Reading an antibody interface on VapD

The antibody covered one face of a helix on the bacterial endoribonuclease VapD, a patch of alanine, valine and leucine side chains bordered by polar residues. All structures here were generated by a model, and each effect on binding was predicted from them rather than measured.

Target sequence: MYAISFDLDTEQLKQQYPNDSWQNAYDDIRKELMPLGFTWQQGSVYFGDENMNAVKCVLAAQVLSKAYPWFKSSVRDIRMLRIEDINDLSPAL

Starting antibody variable domains: VH: QVQLVQSGAEVKKPGSSVKVSCKASGGTSSVLLIHWVRQAPGQGLEWMGIIIMVIRKTYYNQRFKGRVTITADESTSTAYMELSSLRSEDTAVYYCARNGYTVYRNLRIGVWGQGTLVTVSS VL: DIVMTQTPLSLSVTPGQPASISCRSSQSLDDNDDNSYLHWYLQKPGQSPQLLIYEVSNRASGVPDRFSGSGSGTDFTLKISRVEAEDVGVYYCMQSSVDSSTFGQGTKLEIK

Computed backbone of the complex, before any changes:
């Protein structure tokens, strides 16, 4: 399974976002990624569906960059993750 | 309109390495993938691996057991395939090939390079 | 790894007669939208391979309509309604994914 994880530089985001509601950037990103086969998990982590692959992840990042002029300058980090296994740790608490 | 130009033919000794270049020109694809495929004389096509140029992410056919290294220079749109520990069975035409643009489902190979003959002999 | 098996491996055809090439994958190539990730290539003598049919049934630019592709799941077919002399060469099916691609063994088409 593939996922996208990103980290925004909030100081850059405040400067580059088109209005004072810069936190709407997270909703903007969600609206672009969900139609591309991603599901929001928590924070800035999105899991791909069963048909997700590395090229679709690259295209998704390019879609975000093209849709939002503020995205490239506000991203501190964005990575594609290949996930082999997911385990719930709740039982260990 | 899109073209792939490969480096020239090479003659190599067993145990050495070869590095073949593949320069992409033309086109406006937002995602460039370069496949490497080889064909021994009289044989079929064998997929060797792929690189996603912009992030330099590679995937390999495990049959080569780590003898293949695919690299890229995004600034020149050039991919490289290096095959090490050469054997006589590695005598083949080596092709680079690129994807077509923009299909979210599956990427097809649309354009092939002219091929590079690598001959491995004593 | 997905194994692609072509049959037959060789065809000898009289001009004007039909030809049919089968390709079978070890796993389904369909996605959630019932699309299949199967392509066909032709390598004419002395040439690089060229795209013939993509995504099962779509002809590449410049490919005559006597070529058609069909299939789904694990079973795919390339048909030539009337073979011409220019159709000689080796036909390959290919499954295409980003992290793994596999060719069939090839089917050599010759004119009787």
């Amino acid at each position: 399974m593939y996922a996208i994880s990103f980290d925004l530089d909030t100081e850059q985001l405040k400067q580059q976002y088109p209005n004072d509601s810069w936190q709407n950037a997270y909703d903007d990103i969600r609206k672009e990624l969900m139609p591309l086969g991603f599901t929001w998990q928590q924070g800035s982590v999105y899991f791909g569906d069963e048909n997700m692959n590395a090229v679709k992840c690259v295209l998704a990042a390019q879609v975000l960059s093209k849709a939002y002029p503020w995205f490239k300058s506000s991203v501190r980090d964005i990575r594609m993750l290949r996930i082999e296994d997911i385990n719930d740790l709740s039982p260990a608490l | 309109q899109v073209q792939l130009v490969q480096s020239g033919a090479e003659v190599k000794k067993p145990g050495s390495s070869v590095k073949v270049s593949c320069k992409a020109s033309g086109g406006t694809s937002s995602v460039l993938l370069i496949h490497w495929v080889r064909q021994a004389p009289g044989q079929g096509l064998e997929w060797m691996g792929i690189i996603i140029m912009v992030i330099r992410k590679t995937y390999y056919n495990q049959r080569f057991k780590g003898r293949v290294t695919i690299t890229a220079d995004e600034s020149t749109s050039t991919a490289y395939m290096e095959l090490s520990s050469l054997r006589s069975e590695d005598t083949a035409v080596y092709y680079c090939a690129r994807n077509g643009y923009t299909v979210y489902r599956n990427l097809r190979i649309g354009v092939w390079g002219q091929g590079t003959l690598v001959t491995v002999s004593s | 790894d997905i194994v692609m098996t072509q049959t037959p491996l060789s065809l000898s055809v009289t001009p004007g007669q039909p030809a049919s090439i089968s390709c079978r994958s070890s796993q389904s190539l369909d996605d959630n939208d019932d699309n299949s990730y199967l392509h066909w290539y032709l390598q004419k003598p002395g040439q690089s391979p060229q795209l013939l049919i993509y995504e099962v049934s779509n002809r590449a630019s410049g490919v005559p309509d006597r070529f058609s592709g069909s299939g789904s799941g694990t079973d795919f077919t390339l048909k030539i309604s009337r073979v011409e002399a220019e159709d000689v060469g080796v036909y390959y099916c290919m499954q295409s994914s980003v992290d793994s691609s596999t060719f069939g063994q090839g089917t050599k088409l010759e004119i009787k």

The prefixes H: and L: mark the heavy and light chains, and unprefixed residues belong to VapD. Numbering runs sequentially along each chain. At the start, H:Val31, H:Leu33, H:Leu107 and L:Val98 surrounded Val55. H:Ile52 met Ala54, H:Ile55 met Val58, and H:Tyr104 lay against Lys56 and Leu59. Each trial was built on and compared with the best design so far, called the reference.

Trial 1, H:p.Arg105Tyr, made the antibody less likely to bind, by the model. The arginine, in CDR-H3, had only grazed Lys56. The variant could not be placed reliably, and so slight a contact did little to explain the decline.

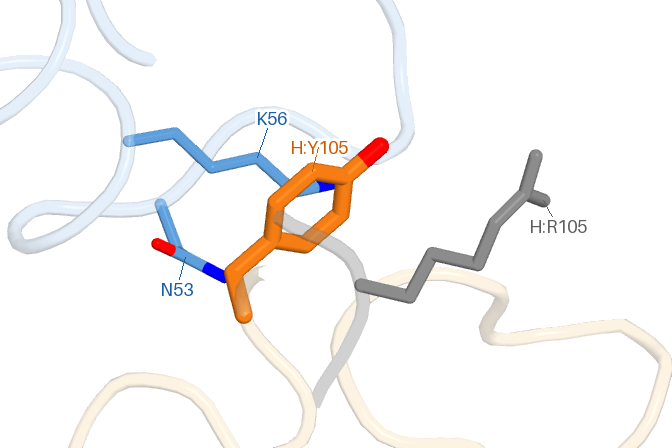
H:p.Arg105Tyr overlaid on the reference pose near Asn53 and Lys56, with the old side chain gray, the new one orange and target residues blue. Here and below, any dashes link polar atoms that lie close in one sampled model; only those that persist from model to model count as bonds in the text.

Trial 2 introduced L:p.Asn32Ser, and the model judged binding more likely. In CDR-L1, asparagine had merely brushed the target loop at Glu50 and Asn51, whereas serine formed a hydrogen bond to Asn51. The shorter side chain probably fitted its polar group more comfortably against this loop. This variant became the reference.

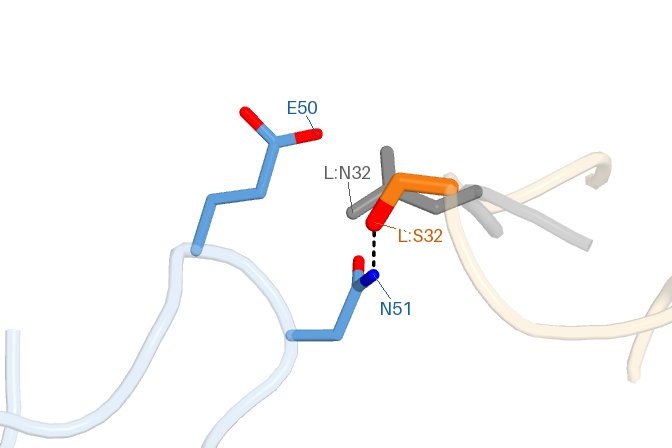
L:p.Asn32Ser beside Glu50 and Asn51.

Trial 3 paired H:p.Val31Leu with H:p.Tyr104Gly and was far less likely to bind in the prediction. The valine had touched Val55, Val58 and Leu59, and the tyrosine Leu36, Lys56 and Leu59. No dependable pose emerged. Crowding by leucine or loss of the aromatic ring could each have spoiled the packing.

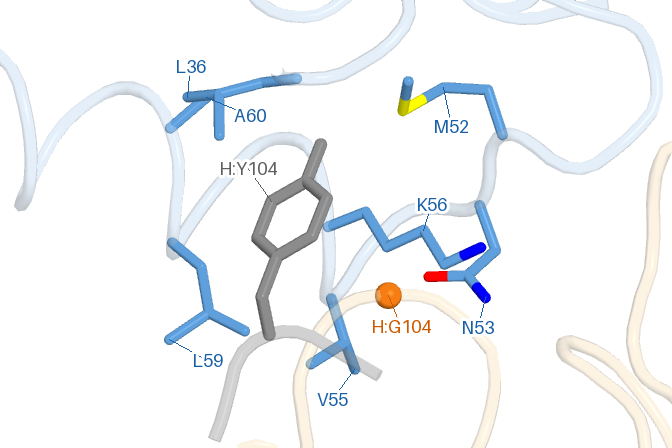
H:p.Tyr104Gly overlaid on the reference pose near Leu36, Lys56 and Leu59.

With H:p.Ile109Leu in trial 4, the modelled likelihood of binding fell steeply. The isoleucine had made no consistent contact with VapD and the variant's placement was uncertain, so the contacts offered no explanation.

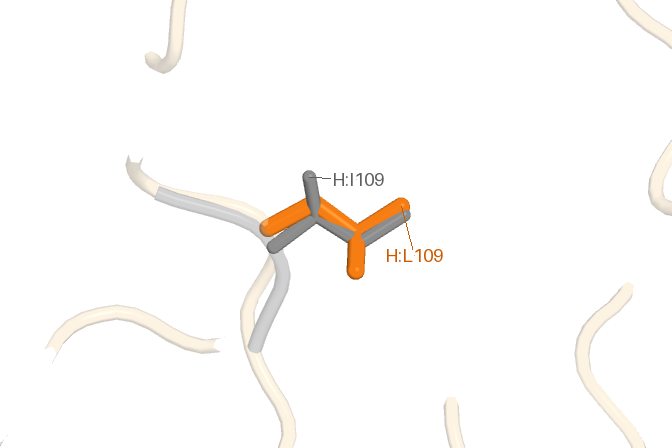
H:p.Ile109Leu overlaid on the reference pose, with no target residue close enough to draw.

Trial 5 combined H:p.Ile52Leu and H:p.Thr102Val, which the model found less likely to bind. The isoleucine had rested on Ala54, while the threonine had scarcely reached Leu59. One edit moved a branch point and the other removed a hydroxyl, but their effects could not be separated, and the new pose was unreliable.

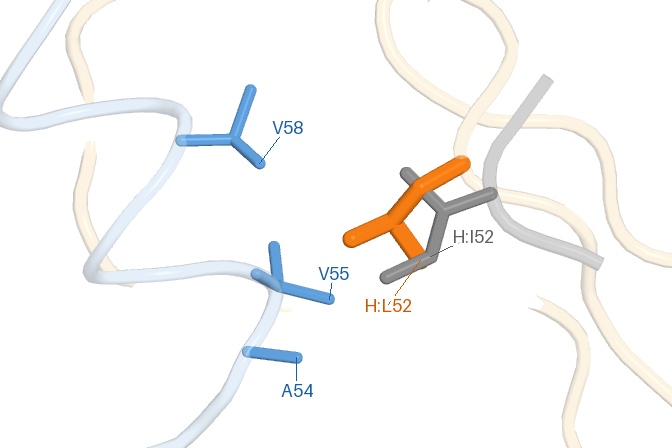
H:p.Ile52Leu beside Ala54, Val55 and Val58.

In trial 6, H:p.Tyr59Pro made predicted binding much less likely. This CDR-H2 tyrosine had formed a hydrogen bond to Tyr2 and leaned on Ala54. The variant had no trustworthy pose, but proline lacks both the reach and the hydroxyl for that bond, and it may also have distorted the backbone.

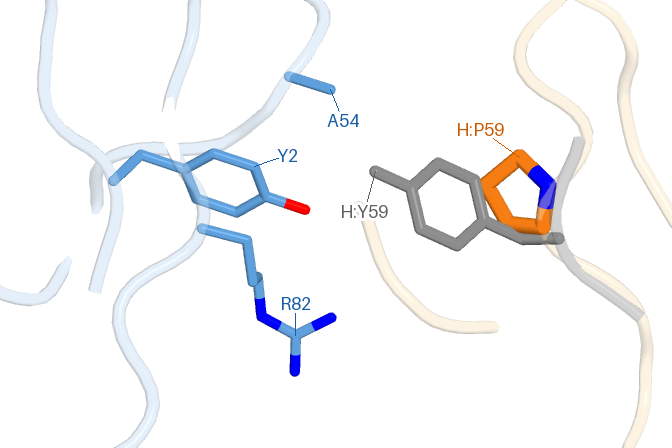
H:p.Tyr59Pro overlaid on the reference pose near Tyr2, Ala54 and Arg82.

Trial 7 joined H:p.Ile52Tyr to L:p.Asp31Ser, and by the model binding became far less likely. The old residues had met Ala54 and, faintly, Asn51, respectively. Tyrosine may have been too bulky beside the helix, although the uncertain pose and the second edit left the cause open.

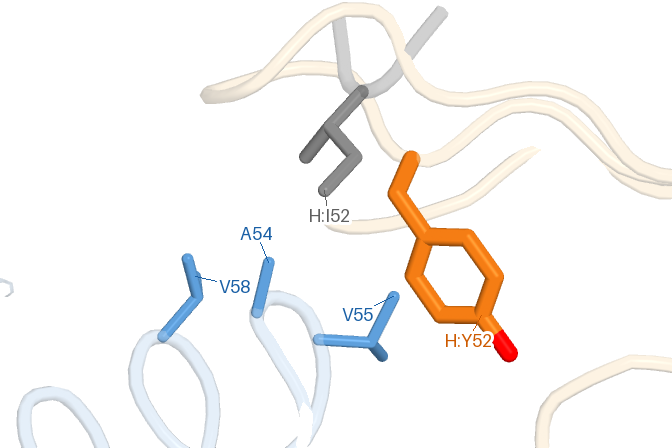
H:p.Ile52Tyr beside Ala54, Val55 and Val58.

Trial 8, carrying H:p.Arg105Ser and H:p.Leu107Glu, was computed to be much less likely to bind. The arginine had no lasting contact in this reference, but the leucine had lain against Val55. A carboxylate is costly to bury against a nonpolar side chain, which suggested a cause, though neither edit was tested alone and no clear pose resulted.

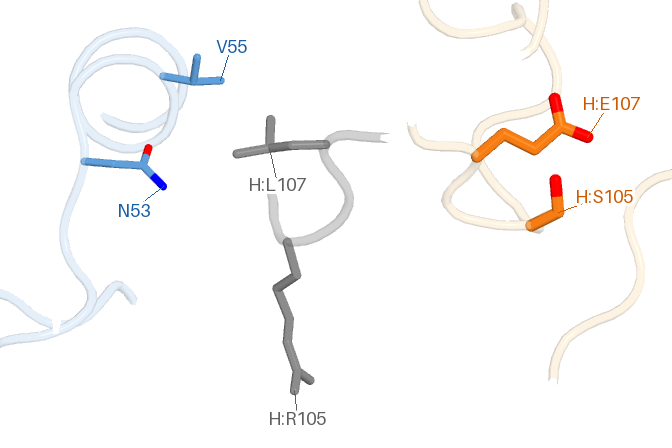
H:p.Leu107Glu and H:p.Arg105Ser overlaid on the reference pose near Asn53 and Val55.

In trial 9, L:p.Asp34Gly and L:p.Asp99Glu together made the design more likely to bind, by the model. Neither aspartate had engaged VapD consistently, nor did the new glycine. L:Glu99 in CDR-L3, however, formed a salt bridge with Arg82 and both touched and hydrogen-bonded to Tyr2. Its extra methylene plausibly brought the same charge within reach, though the glycine may also have contributed. Both edits were carried forward.

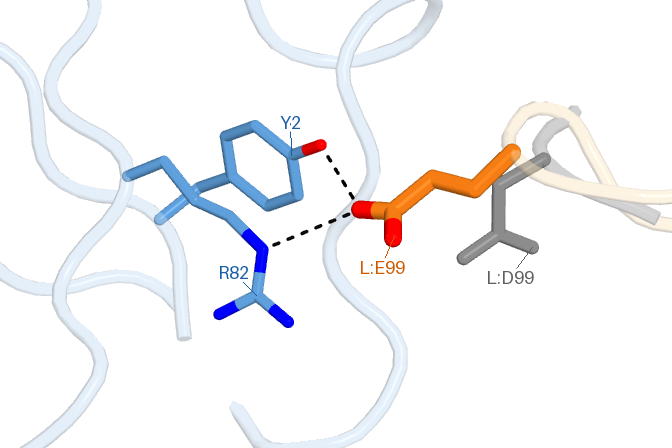
L:p.Asp99Glu beside Tyr2 and Arg82.

Trial 10 brought H:p.Val103Leu and H:p.Arg108Gly, and predicted binding became more likely. Neither position had held a steady contact. The glycine still made none, but the longer leucine reached Leu36 and Leu59, probably burying more nonpolar surface. Elsewhere, H:Ile52 gained contact with Val55 and H:Tyr101 a hydrogen bond to Asn53, while H:Val31 left Val58. The gain belonged to the pair, and both edits entered the reference.

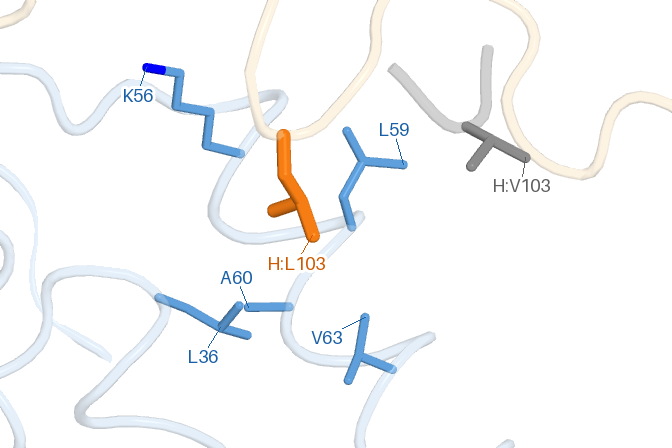
H:p.Val103Leu near Leu36 and Leu59, with the previous binder overlaid on the new pose.

Trial 11, H:p.Ile52Met with H:p.Tyr101Phe, was less likely to bind according to the model. Methionine kept the contacts with Ala54 and Val55 and added Val58. Phenylalanine stayed against Val55 and Lys56 but, lacking the hydroxyl, lost the hydrogen bond to Asn53. That loss, or methionine's greater flexibility, may have outweighed the added packing.

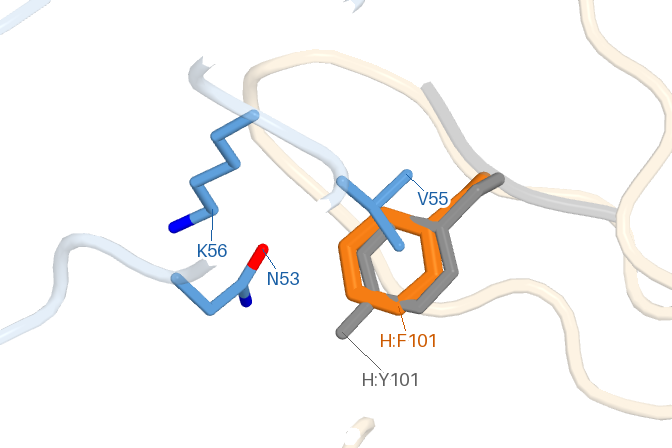
H:p.Tyr101Phe beside Asn53, Val55 and Lys56.

After H:p.Ser30Gly in trial 12, the model found binding about as likely as before. Serine's hydrogen bond to Gln62 gave way to a glancing contact, suggesting that the bond had added little, perhaps because water could replace it. The reference kept serine.

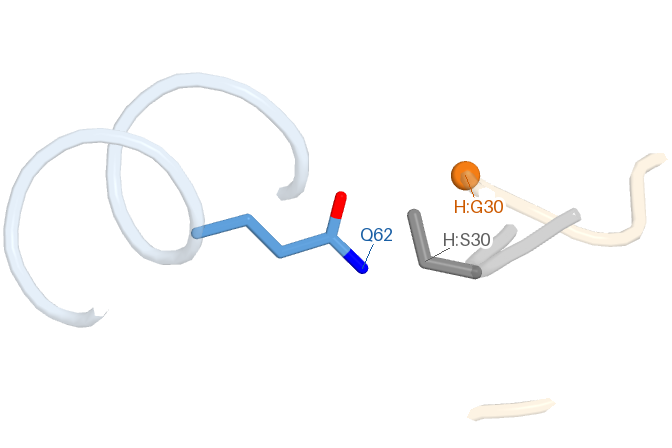
H:p.Ser30Gly beside Gln62.

Trial 13 combined H:p.Tyr101Trp and L:p.Asp33Asn, leaving the antibody far less likely to bind in the model. The pose shifted. Tryptophan lay on Leu59 and Gln62, away from the tyrosine's partners Asn53, Val55 and Lys56. L:Asn33 traded the aspartate's bond to Asn51 for bonds to the backbone of Met34 and Pro35, and H:Leu103 lost Leu59. Either the larger ring or the missing charge could have displaced the antibody.

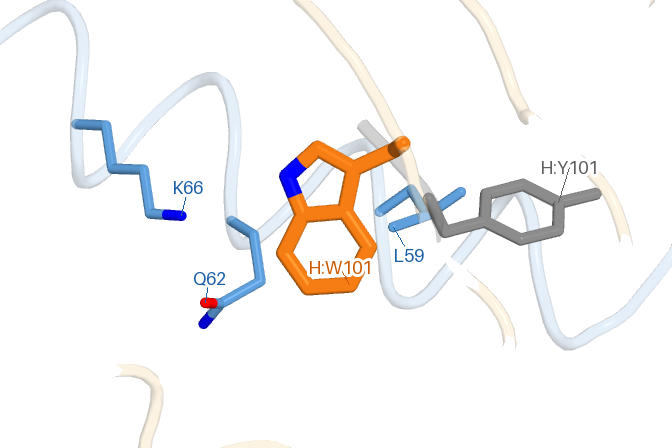
H:p.Tyr101Trp near Leu59, Gln62 and Lys66, with the reference overlaid on the new pose.

With H:p.Ile52Val and L:p.Asp31Ile, trial 14 was predicted to be much less likely to bind. Valine only skimmed Val55 and Val58, where isoleucine had packed against Ala54 and Val55, and L:Ile31 barely kept the aspartate's contact with Asn51. H:Tyr59 also lost Ala54, and L:Asp33 its bond to Asn51. The fit seemed to loosen at both the helix and the polar loop.

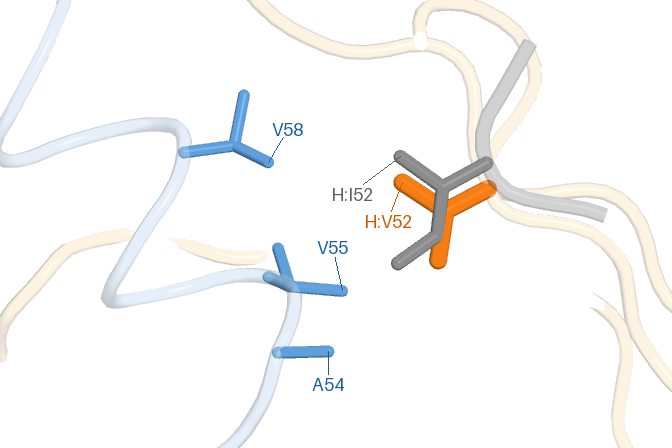
H:p.Ile52Val beside Ala54, Val55 and Val58.

Trial 15 coupled H:p.Ile52Tyr with L:p.Ser32Asn, and binding was far less likely by the model. The isoleucine had covered Ala54 and Val55, and the serine by now hydrogen-bonded to both Glu50 and Asn51. No convincing pose remained. Both edits were suspect, since one recurred from trial 7 and the other reversed trial 2.

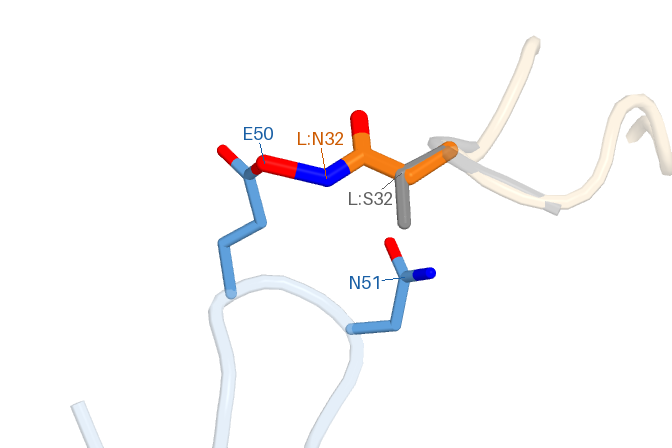
L:p.Ser32Asn beside Glu50 and Asn51.

In trial 16, L:p.Asp33Tyr and L:p.Ser100Tyr sharply lowered the computed likelihood of binding. L:Tyr33 settled on Met34 and Pro35, giving up the aspartate's bond to Asn51, while L:Tyr100, like the serine, made no regular contact. The antibody shifted, and H:Tyr101 lost Asn53 and Val55. The resemblance to trial 13 suggested that L:Asp33 helped hold the pose, although it was never edited alone.

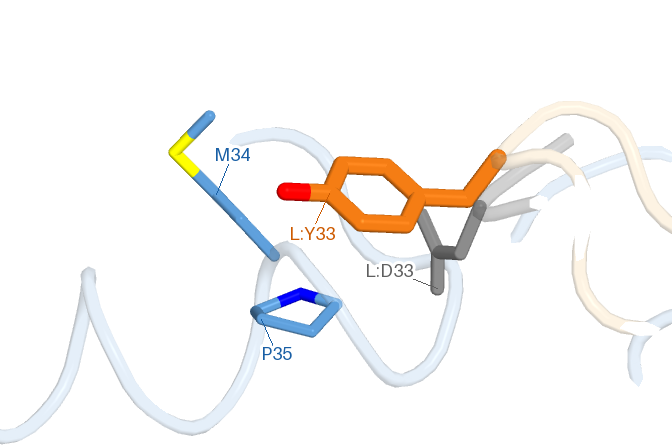
L:p.Asp33Tyr near Met34 and Pro35, with the reference overlaid on the new pose.

Trial 17 repeated H:p.Ile109Leu, and the predicted likelihood of binding was essentially unchanged, so the reference stood. Neither residue contacted VapD steadily. The contrast with trial 4 suggested that an edit's computed effect could depend on the surrounding design.

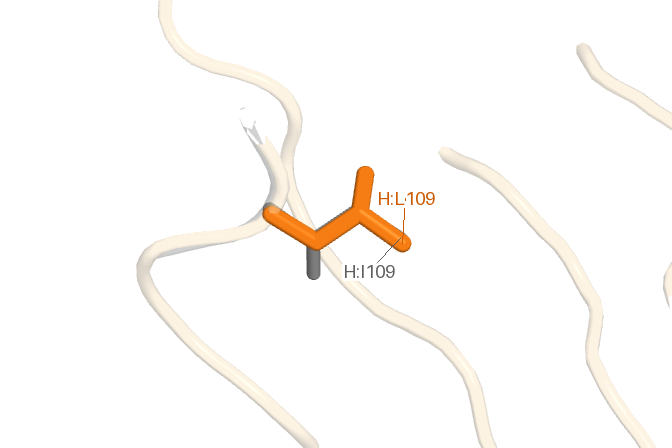
H:p.Ile109Leu, with no target residue close enough to draw.

The design from trial 10 ranked highest in the series. It carried L:p.Asn32Ser, L:p.Asp34Gly, L:p.Asp99Glu, H:p.Val103Leu and H:p.Arg108Gly. By the model it was far more likely to bind than the start, and its interface was predicted with moderate confidence.

Final sequence: VH: QVQLVQSGAEVKKPGSSVKVSCKASGGTSSVLLIHWVRQAPGQGLEWMGIIIMVIRKTYYNQRFKGRVTITADESTSTAYMELSSLRSEDTAVYYCARNGYTLYRNLGIGVWGQGTLVTVSS VL: DIVMTQTPLSLSVTPGQPASISCRSSQSLDDSDGNSYLHWYLQKPGQSPQLLIYEVSNRASGVPDRFSGSGSGTDFTLKISRVEAEDVGVYYCMQSSVESSTFGQGTKLEIK

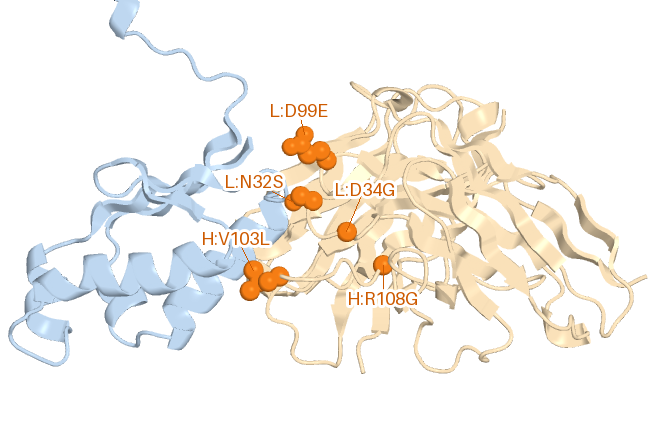
The final complex, with VapD pale blue, the antibody pale orange and side chains that differ from the start as orange spheres.

Overall, the predictions favored a nonpolar centre with polar contacts around it. Medium-sized aliphatic side chains suited the helix: H:Leu33, H:Ile52 and L:Val98 around Val55, H:Ile55 on Val58, and H:Leu103 reaching Leu59 and nearby Leu36. H:Tyr59 and H:Tyr101 combined packing with hydrogen bonds to Tyr2 and Asn53, respectively. The short polar residues L:Asp31, L:Ser32 and L:Asp33 matched the loop at Glu50 and Asn51, while the longer acid L:Glu99 reached Tyr2 and Arg82.

The predictions disfavored proline in place of H:Tyr59, asparagine in place of L:Ser32 and tyrosine in place of H:Arg105. On the weaker evidence of paired edits, they also argued against replacing H:Ile52, H:Tyr101, L:Asp31 or L:Asp33, stripping the ring from H:Tyr104, or putting a charge against Val55.